The target is a GIY-YIG domain-containing protein, and the binder is an antibody Fv with a heavy and a light chain. The site centers on a stretch of beta strand and extends onto the loops and helices around it.

Target sequence: MTDTPPAKPWFVYLVRAESGALYCGISDDPQRRFEQHRSGRGARFFHASPARALVYVEACTDKGAALRREIAIKRLKKAAKEALIGALDGPSLD

Starting design: VH: QITLKESGPTLVKPTQTLTLTCTFSGFEKWDGYYPNSWIRQPPGKALEWLASIGFLGNTANNPSLKSRLTVTKDTSKNQVVLTMTNMDPVDTATYYCARNTPSGPGKLLIDIWGQGTLVTVSS VL: DIQMTQSPSSLSTSVGDRVTITCRASQDISNYLAWYQQKPGKAPKLLIYAADKLQSGVASRFSGSGSGTDFTFTISSLQPEDVATYFCQQYYSKPYTFGQGTKLEIK

The two are predicted to dock like this:
Amino acid sequence: MTDTPPAKPWFVYLVRAESGALYCGISDDPQRRFEQHRSGRGARFFHASPARALVYVEACTDKGAALRREIAIKRLKKAAKEALIGALDGPSLD
Amino acid sequence: QITLKESGPTLVKPTQTLTLTCTFSGFEKWDGYYPNSWIRQPPGKALEWLASIGFLGNTANNPSLKSRLTVTKDTSKNQVVLTMTNMDPVDTATYYCARNTPSGPGKLLIDIWGQGTLVTVSS
Amino acid sequence: DIQMTQSPSSLSTSVGDRVTITCRASQDISNYLAWYQQKPGKAPKLLIYAADKLQSGVASRFSGSGSGTDFTFTISSLQPEDVATYFCQQYYSKPYTFGQGTKLEIK
């Protein structure tokens, strides 16, 4: 029997900085990666403006899919990224 | 392999509030990052999406019911809870919880369903 | 809201026959269409997603096709264990809506 467990998912995510800017990354554990960003052990992006909140998480089937999705999201203008956050996968202000 | 089970009352009276709990078992650490949905099916009628909730606690409700629905998620208990106010006999249905799988932003494919629980609303 | 019109509502046919079920969306949903199987007393099971992609562990006699507004679900050779209700769902935009279902029986 060749029953293979499902491949481990990867995630594309957005972190809101204190400045209001959005950082996009990928991880197999977005909550842990966000904590690294918040603690100063993450991306240099957060040196000037600390990570404030994880605001978007989207599961992808594998790392390759997450990388492709990251590229697509990074190409979005800020208004379109904000629209993603308003979808189900981000904080609701209702 | 993750499984979902709905629990709660099977009979409520009109005007009462229904609370249903979806409990996960057989899950991996990463299953908590997936959104969940509630769906119902009145006897002899089409399935109706009620609400979904994401990892971060944000929700979307069916506009036709949105003031009556509250969905919460407690990842420490592996539970998603639906609260529906002001129940009416027309709300009699089988209620399902579900897990959504990756399909793109705002695209919520259901890949795993619970068995469902019949809720009857009558005097 | 996007309405999903599924036909037929019931179907009775013979083992070995080809089964075809259709689903029409009231507006363009690209390929964000899923097909589910539900046997009596059981949880629904995902068979097809993205209109034409077979879910892992699902028998190859099941298939889907279509894009935009017109979608088709096919069982190439009906088996006894395929007695169930089949339904489509669009997952393109909220509210996510379902076809009314097709009850499939064997003569």
């Amino acid at each position: 029997m060749t029953d293979t467990p499902p491949a481990k998912p990867w995630f594309v995510y957005l972190v809101r900085a204190e400045s209001g800017a959005l950082y996009c990354g990928i991880s197999d554990d977005p909550q842990r990666r966000f904590e690294q960003h918040r603690s100063g052990r993450g991306a240099r992006f957060f040196h000037a403006s600390p990570a404030r909140a994880l605001v978007y998480v989207e599961a992808c089937t594998d790392k390759g899919a997450a990388l492709r999705r990251e590229i697509a999201i990074k190409r979005l203008k800020k208004a379109a990224k904000e629209a993603l956050i308003g979808a189900l996968d981000g904080p609701s202000l209702d | 392999q993750i499984t979902l089970k709905e629990s709660g009352p099977t009979l409520v009276k009109p005007t009462q509030t229904l609370t249903l709990t979806c409990t996960f078992s057989g899950f991996e650490k990463w299953d908590g990052y997936y959104p969940n949905s509630w769906i119902r099916q009145p006897p002899g009628k089409a399935l109706e999406w009620l609400a979904s909730i994401g990892f971060l606690g944000n929700t979307a409700n069916n506009p036709s019911l949105k003031s009556r629905l509250t969905v919460t998620k407690d990842t420490s208990k592996n539970q998603v809870v639906l609260t529906m106010t002001n129940m009416d006999p027309v709300d009699t249905a089988t209620y399902y919880c579900a897990r959504n799988t990756p399909s793109g932003p705002g695209k919520l494919l259901i890949d795993i369903w619970g068995q469902g629980t019949l809720v009857t609303v009558s005097s | 809201d996007i309405q999903m019109t599924q036909s037929p509502s019931s179907l009775s046919t013979s083992v070995g026959d080809r089964v075809t079920i259709t689903c029409r969306a009231s507006q363009d949903i690209s390929n964000y269409l899923a097909w589910y199987q539900q046997k009596p007393g059981k949880a629904p099971k995902l068979l097809i997603y993205a209109a034409d992609k077979l879910q892992s562990g699902v028998a190859s006699r099941f298939s889907g096709s279509g894009s935009g507004t017109d979608f088709t679900f096919t069982i190439s050779s009906l088996q006894p264990e395929d007695v169930a209700t089949y339904f489509c769902q669009q997952y393109y935009s909220k509210p996510y809506t379902f076809g009314q279902g097709t009850k499939l029986e064997i003569k």

Every structure and every effect on binding described here is computed, with no experiment behind it. Numbering runs sequentially along each chain, without an antibody scheme. Binder residues are marked heavy or light, and all others belong to the target.

At the start, aromatic side chains of the antibody's CDR-H1 loop gather around Phe11 and reach Asp29 to Gln31. CDR-H2 meets the strand at Val55 to Val57 and the loop at Ala87 to Asp89, while CDR-H3 touches Ala59, Leu84 and Leu88. Each variant is made from, and compared with, the best design so far, called the working design.

## Variant 1: heavy 55 and 56

What happens on changing heavy phenylalanine 55 to glycine and heavy leucine 56 to phenylalanine, both in CDR-H2?

Prediction: The variant scores far below the working design and is dropped. Heavy Phe55 originally rests on Val57, and heavy Leu56 on Val55 and Tyr56. Removing one ring and adding another next door may spoil the fit along this strand, but the new pose is too uncertain to interpret.

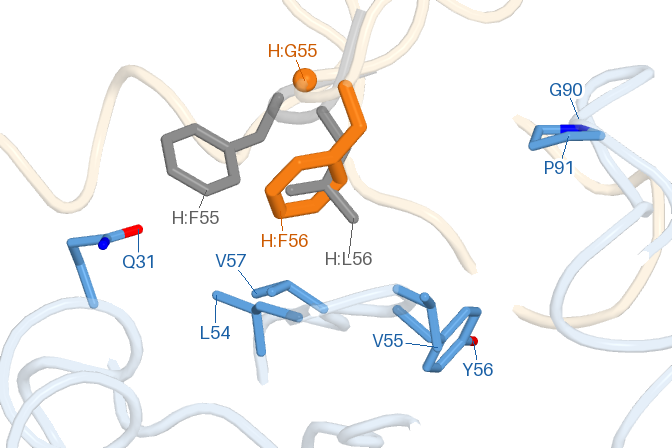
Heavy phenylalanine 55 to glycine and leucine 56 to phenylalanine near Val55, Tyr56 and Val57, with old side chains gray, new ones orange and target residues blue. The close-ups each come from a single predicted structure, whose polar contacts are dashed; a bond that most other predictions lack is treated as absent in the text.

## Variant 2: heavy 33

How does CDR-H1 respond to changing heavy tyrosine 33 to asparagine?

Prediction: The edit is computed to be unfavorable and is not kept. Heavy Tyr33 lies against Phe11, Asp29, Pro30, Gln31 and Val57, hydrogen bonding to Asp29 and the Gln31 backbone. Asparagine retains only Phe11, Pro30 and Val57, and in the shifted pose heavy Tyr34 leaves Pro9. Although polar, asparagine is probably too short to make the same hydrogen bonds.

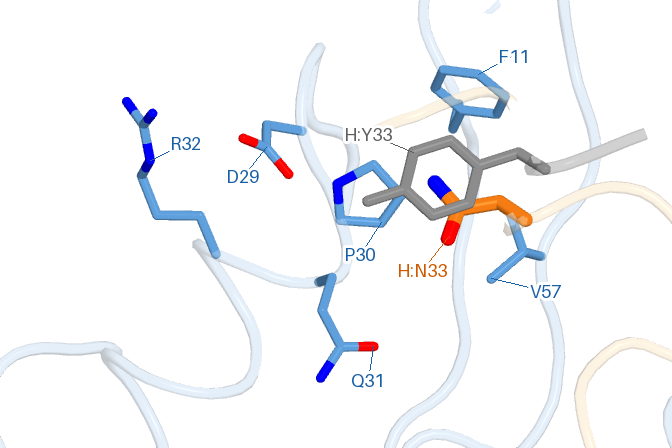
Heavy tyrosine 33 to asparagine, beside Phe11, Asp29, Pro30 and Gln31.

## Variant 3: heavy 30 and 54

What follows from heavy tryptophan 30 to aspartate in CDR-H1, with heavy glycine 54 to phenylalanine in CDR-H2?

Prediction: This variant is predicted to bind more weakly, so the working design stands. Heavy Trp30 covers Lys8, Pro9 and Phe11, whereas aspartate reaches only Phe11. Heavy Phe54 presses on Leu88, which the glycine only grazes. The pose moves, bringing heavy Phe55 onto Leu54 and taking heavy Leu108 off Leu88. Losing the broad indole surface is a plausible cost, though either edit could be responsible.

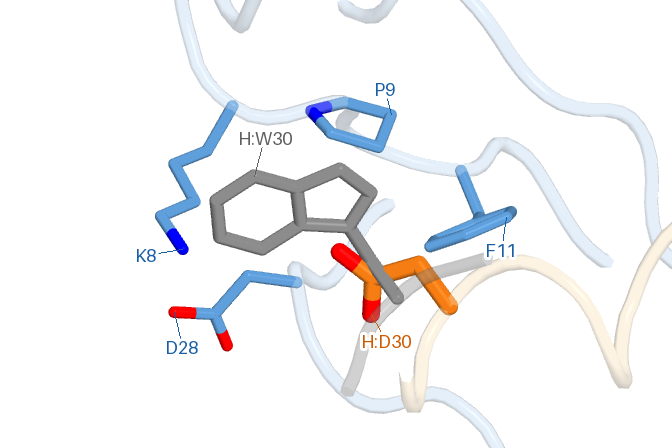
Heavy tryptophan 30 to aspartate, beside Lys8, Pro9 and Phe11.

## Variant 4: heavy 33 and 58

What if heavy tyrosine 33 to arginine is paired with heavy asparagine 58 to threonine in CDR-H2?

Prediction: The pair is predicted to be severely damaging and is discarded. It replaces both the ring beside Phe11 and the amide that hydrogen bonds to the backbone of Ala87 and Leu88. Arginine could in principle pair with Asp29, but no reliable pose emerges to support that idea.

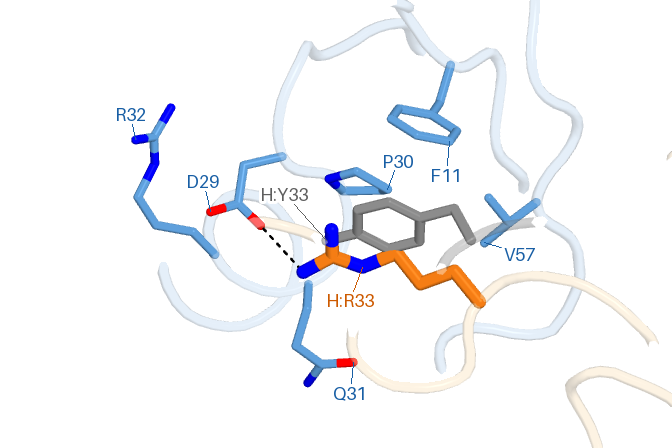
Heavy tyrosine 33 to arginine, near Phe11, Asp29 and Arg32.

## Variant 5: heavy 33 and 58

How do heavy tyrosine 33 to glutamine and heavy asparagine 58 to histidine fare?

Prediction: Together they score below the working design, and neither is retained. Both new side chains can form hydrogen bonds, but their shapes may not suit the old partners around Asp29 and Ala87. Their own contacts are unknown, because the binder cannot be placed with confidence.

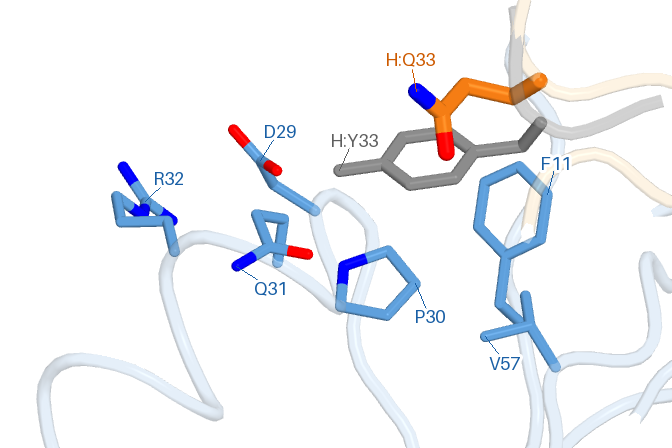
Heavy tyrosine 33 to glutamine, overlaid on the working design's pose near Phe11, Asp29 and Gln31.

## Variant 6: heavy 58 and 102

What comes of heavy asparagine 58 to tyrosine, with heavy proline 102 to valine in CDR-H3?

Prediction: The edits are predicted to be tolerated, with no clear gain, and are not carried forward. Heavy Tyr58 gives up the hydrogen bonds to the Ala87 and Leu88 backbone and lies against Asp89 and Gly90. Heavy residue 102 moves from Ala59 to Tyr56. As the pose shifts, heavy Phe55 gains Leu54 and heavy Pro105 gains Ala83, so new packing may offset the lost bonds.

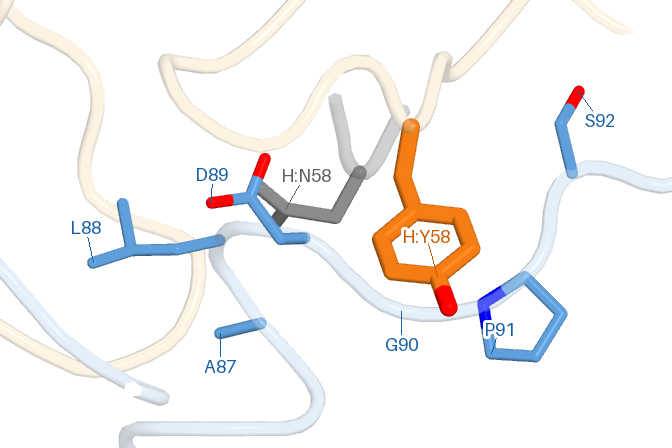
Heavy asparagine 58 to tyrosine, along the loop from Ala87 to Ser92.

## Variant 7: heavy 35

What is the effect of heavy proline 35 to isoleucine in CDR-H1?

Prediction: The variant scores about level with the working design, which stays in place. The proline only skims Leu88 and Asp89, while isoleucine settles against Leu88. Heavy Leu108 loses that same residue, suggesting that one hydrophobic contact simply replaces another.

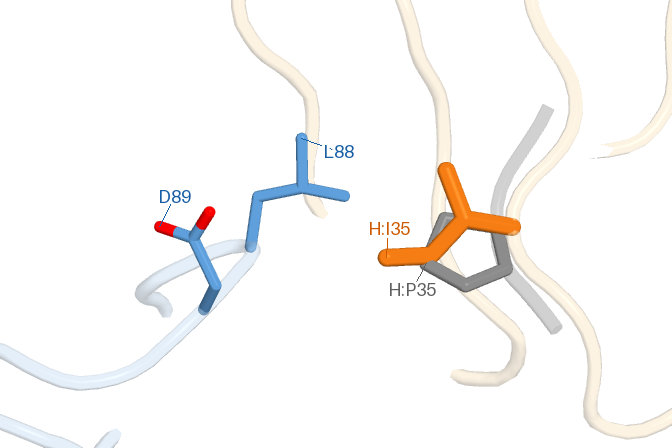
Heavy proline 35 to isoleucine, beside Leu88 and Asp89.

## Variant 8: heavy 33 and 56

Where do heavy tyrosine 33 to lysine and heavy leucine 56 to tryptophan leave the design?

Prediction: The combination is computed to be strongly unfavorable and is set aside. Flexible lysine replaces the ring that spans Phe11 to Gln31, and a bulky indole replaces the leucine on Val55 and Tyr56. Either could disturb the fit, and there is no trustworthy pose to examine.

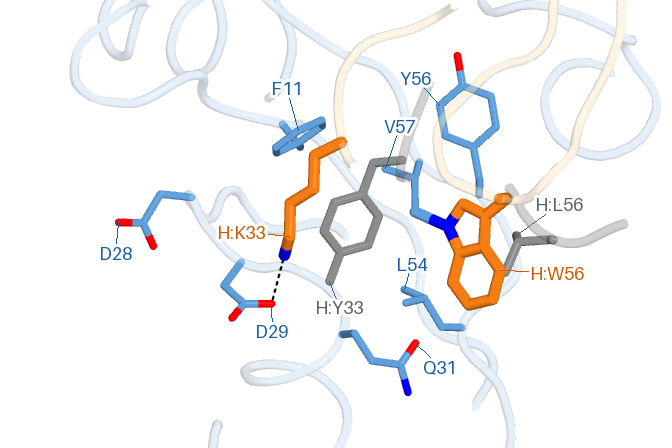
Heavy tyrosine 33 to lysine and leucine 56 to tryptophan, near Phe11, Asp29, Tyr56 and Val57.

## Variant 9: heavy 32 and 55

What happens with heavy glycine 32 to lysine in CDR-H1 and heavy phenylalanine 55 to tyrosine?

Prediction: This variant is predicted to bind more tightly and becomes the working design. Where heavy Phe55 touches Val57, heavy Tyr55 lies against Gln31 and hydrogen bonds to it. Heavy residue 32 makes no lasting target contact before or after. A hydroxyl that suits the polar Gln31 is therefore the likelier explanation, although the edits are not tested separately.

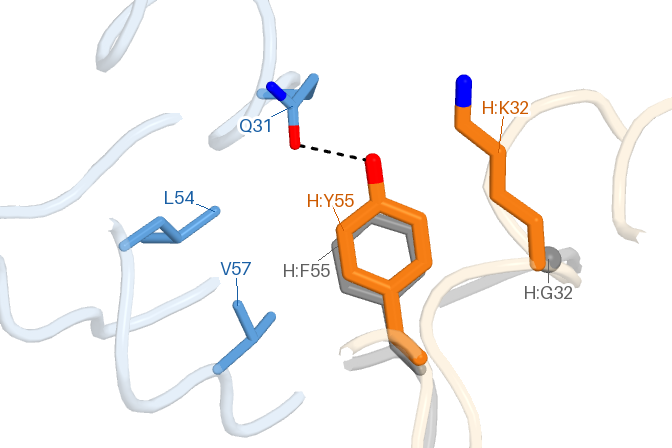
Heavy phenylalanine 55 to tyrosine and glycine 32 to lysine, shown with Gln31, Leu54 and Val57.

## Variant 10: heavy 108 and light 94

How does the design take heavy leucine 108 to tyrosine in CDR-H3, with light lysine 94 to tyrosine in CDR-L3?

Prediction: The pair is predicted to be advantageous, and both edits join the working design. Heavy Leu108 by now only brushes Leu88, whereas heavy Tyr108 hydrogen bonds to the Ala59 backbone. Light residue 94 trades a salt bridge with Asp89 for packing against Leu88 and Asp89.

The pose also shifts. Heavy Pro102 gains Cys60 and Thr61, heavy Pro105 moves from Leu84 to Arg69, and heavy Tyr33 leaves Val57. The new bond and packing seem to outweigh the losses, but neither edit can be credited alone.

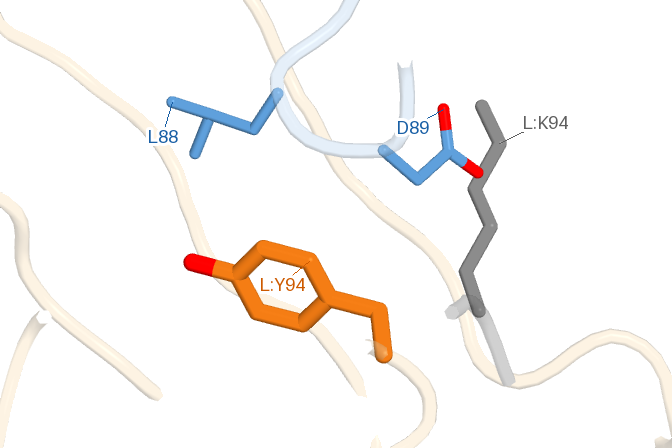
Light lysine 94 to tyrosine, beside Leu88 and Asp89.

## Variant 11: heavy 33

What does heavy tyrosine 33 to threonine do in this setting?

Prediction: It scores below the working design, so the tyrosine stays. Threonine keeps Phe11 but loses Pro30 and the hydrogen bonds to Asp29 and the Gln31 backbone. Heavy Tyr55 also loses its bond to Gln31. A new salt bridge from heavy Lys29 to Asp29 apparently cannot make up for threonine's short reach.

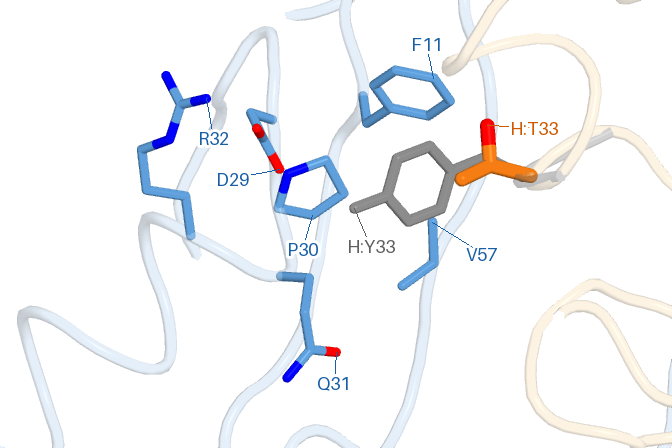
Heavy tyrosine 33 to threonine, near Phe11, Asp29, Pro30 and Gln31.

## Variant 12: heavy 34

And what of the neighboring CDR-H1 edit, heavy tyrosine 34 to leucine?

Prediction: The edit is computed to be favorable and enters the working design. The tyrosine contacts Pro9, Phe11 and Ala59, while leucine only just reaches Phe11 and Ala59. Elsewhere, heavy Asn58 gains Gly86 and heavy Ala60 loses Asp89. These contacts do not explain the improvement.

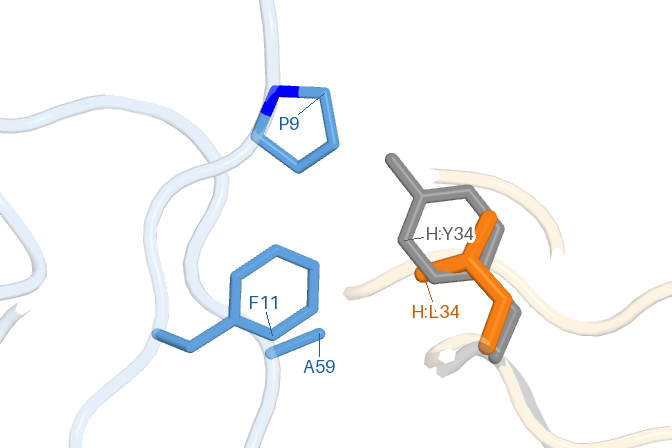
Heavy tyrosine 34 to leucine, beside Pro9, Phe11 and Ala59.

## Variant 13: heavy 56 and 108

What results from heavy leucine 56 to tryptophan with heavy tyrosine 108 to isoleucine?

Prediction: The variant is predicted to bind much more weakly and is rejected. Heavy Leu56 lies along the strand from Leu54 to Val57, and tryptophan keeps all of this except Val55. Heavy Ile108, which has no hydroxyl, forfeits the Ala59 backbone bond and touches Leu88. Heavy Pro105 leaves Arg69, while heavy Tyr33 regains Val57. Extra bulk on the strand and the missing bond may both contribute.

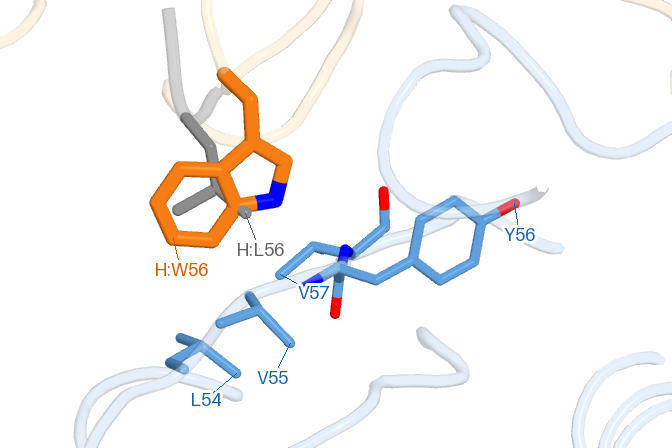
Heavy leucine 56 to tryptophan, along Leu54 to Val57.

## Variant 14: light 93

How does light serine 93 to lysine in CDR-L3 affect the design?

Prediction: The edit is computed to be roughly neutral and is not adopted. Neither side chain holds a steady contact with the target, which may be why the added charge matters little.

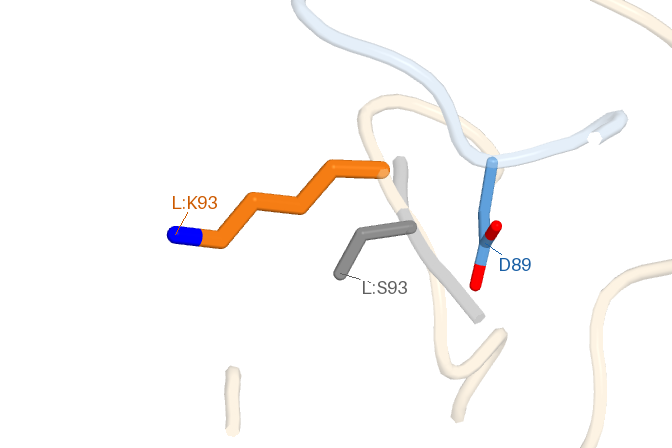
Light serine 93 to lysine, shown with Asp89.

## Variant 15: heavy 33 and 56

What if heavy tyrosine 33 to phenylalanine accompanies heavy leucine 56 to tryptophan?

Prediction: This pair scores far below the working design and is left behind. Heavy Phe33 preserves the ring contacts but, lacking the hydroxyl, loses the bonds to Asp29 and the Gln31 backbone. Heavy Trp56 hydrogen bonds to the Val55 backbone yet loses Leu54 and Val57. Heavy Asn58 exchanges its Gly86 contact for a bond to the Ala87 backbone. The result suggests that the hydroxyl, the leucine's fit or both are important.

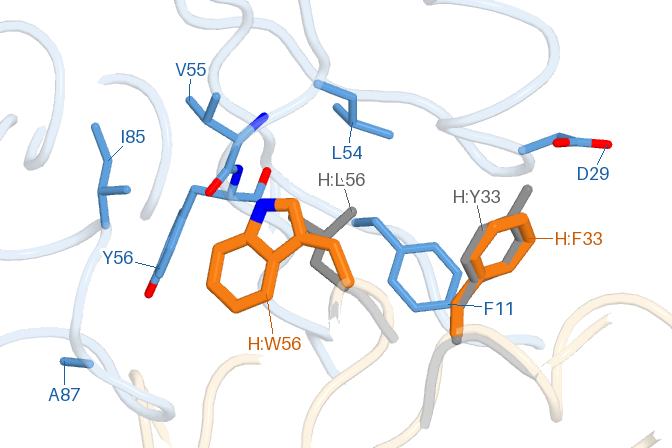
Heavy tyrosine 33 to phenylalanine and leucine 56 to tryptophan, near Phe11, Asp29, Val55 and Tyr56.

## Variant 16: heavy 105

What follows from heavy proline 105 to valine in CDR-H3?

Prediction: Valine is predicted to be tolerated without benefit, so proline remains. These similarly sized nonpolar residues both rest against Arg69. The backbone hydrogen bond from heavy Gly106 to Glu58 disappears, with no evident net cost.

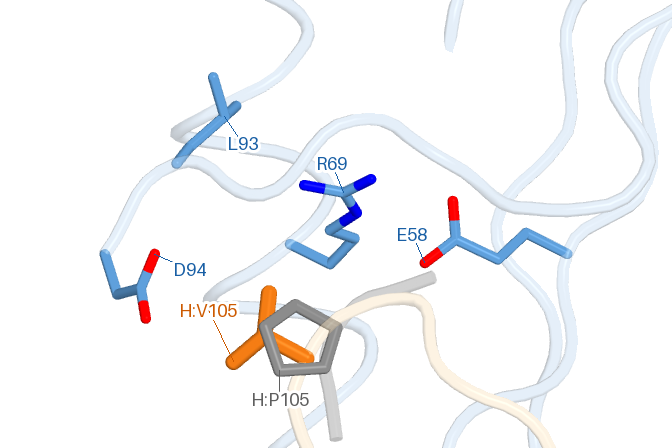
Heavy proline 105 to valine, near Glu58 and Arg69.

## Variant 17: heavy 58

How does heavy asparagine 58 to aspartate fare?

Prediction: It scores about the same as the working design, which is unchanged. Both side chains touch Gly86 and Leu88. Their shapes are nearly identical, and this contact seems indifferent to the added negative charge.

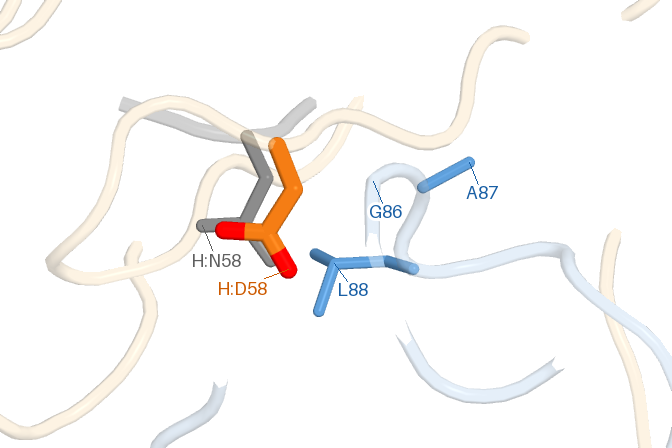
Heavy asparagine 58 to aspartate, beside Gly86, Ala87 and Leu88.

## What the predictions favor

The best design overall is variant 12, which scores far above the start and has a confidently predicted interface. It carries heavy glycine 32 to lysine, heavy tyrosine 34 to leucine, heavy phenylalanine 55 to tyrosine, heavy leucine 108 to tyrosine and light lysine 94 to tyrosine.

Final design: VH: QITLKESGPTLVKPTQTLTLTCTFSGFEKWDKYLPNSWIRQPPGKALEWLASIGYLGNTANNPSLKSRLTVTKDTSKNQVVLTMTNMDPVDTATYYCARNTPSGPGKYLIDIWGQGTLVTVSS VL: DIQMTQSPSSLSTSVGDRVTITCRASQDISNYLAWYQQKPGKAPKLLIYAADKLQSGVASRFSGSGSGTDFTFTISSLQPEDVATYFCQQYYSYPYTFGQGTKLEIK

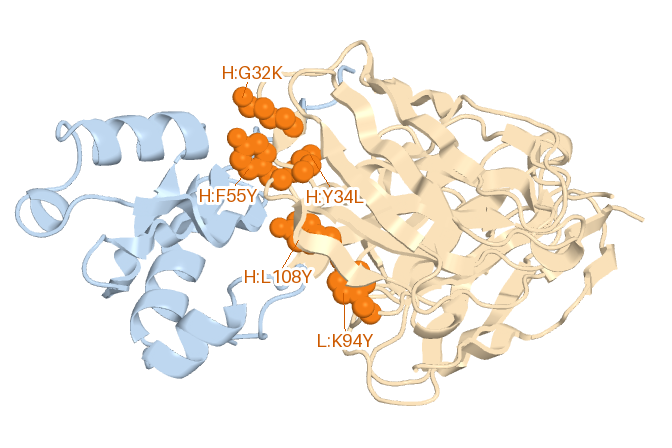
The final complex, with the target pale blue, the binder pale orange and side chains that differ from the start as orange spheres.

The predictions favor tyrosines that combine packing with a hydrogen bond. The clearest case is heavy Tyr33, which covers Phe11 and Pro30 while bonding to Asp29 and the Gln31 backbone. Heavy Tyr55 at Gln31 and heavy Tyr108 at Ala59 follow the same pattern, although their support comes from paired edits.

Around these, the favored interface has a broad aromatic at heavy 30 over Lys8, Pro9 and Phe11, leucine at heavy 56 along Leu54 to Val57, and tyrosine at light 94 against Leu88 and Asp89. These preferences also rest on paired edits, whereas leucine is favored over tyrosine at heavy 34 on its own. Heavy 35, 58, 102 and 105 and light 93 each accept at least one alternative with little predicted change.

The predictions argue most against replacing heavy Tyr33 and against putting a large aromatic at heavy 56. Every variant lacking that tyrosine scores lower, and every variant with an aromatic at heavy 56 scores far lower, though always alongside a second edit.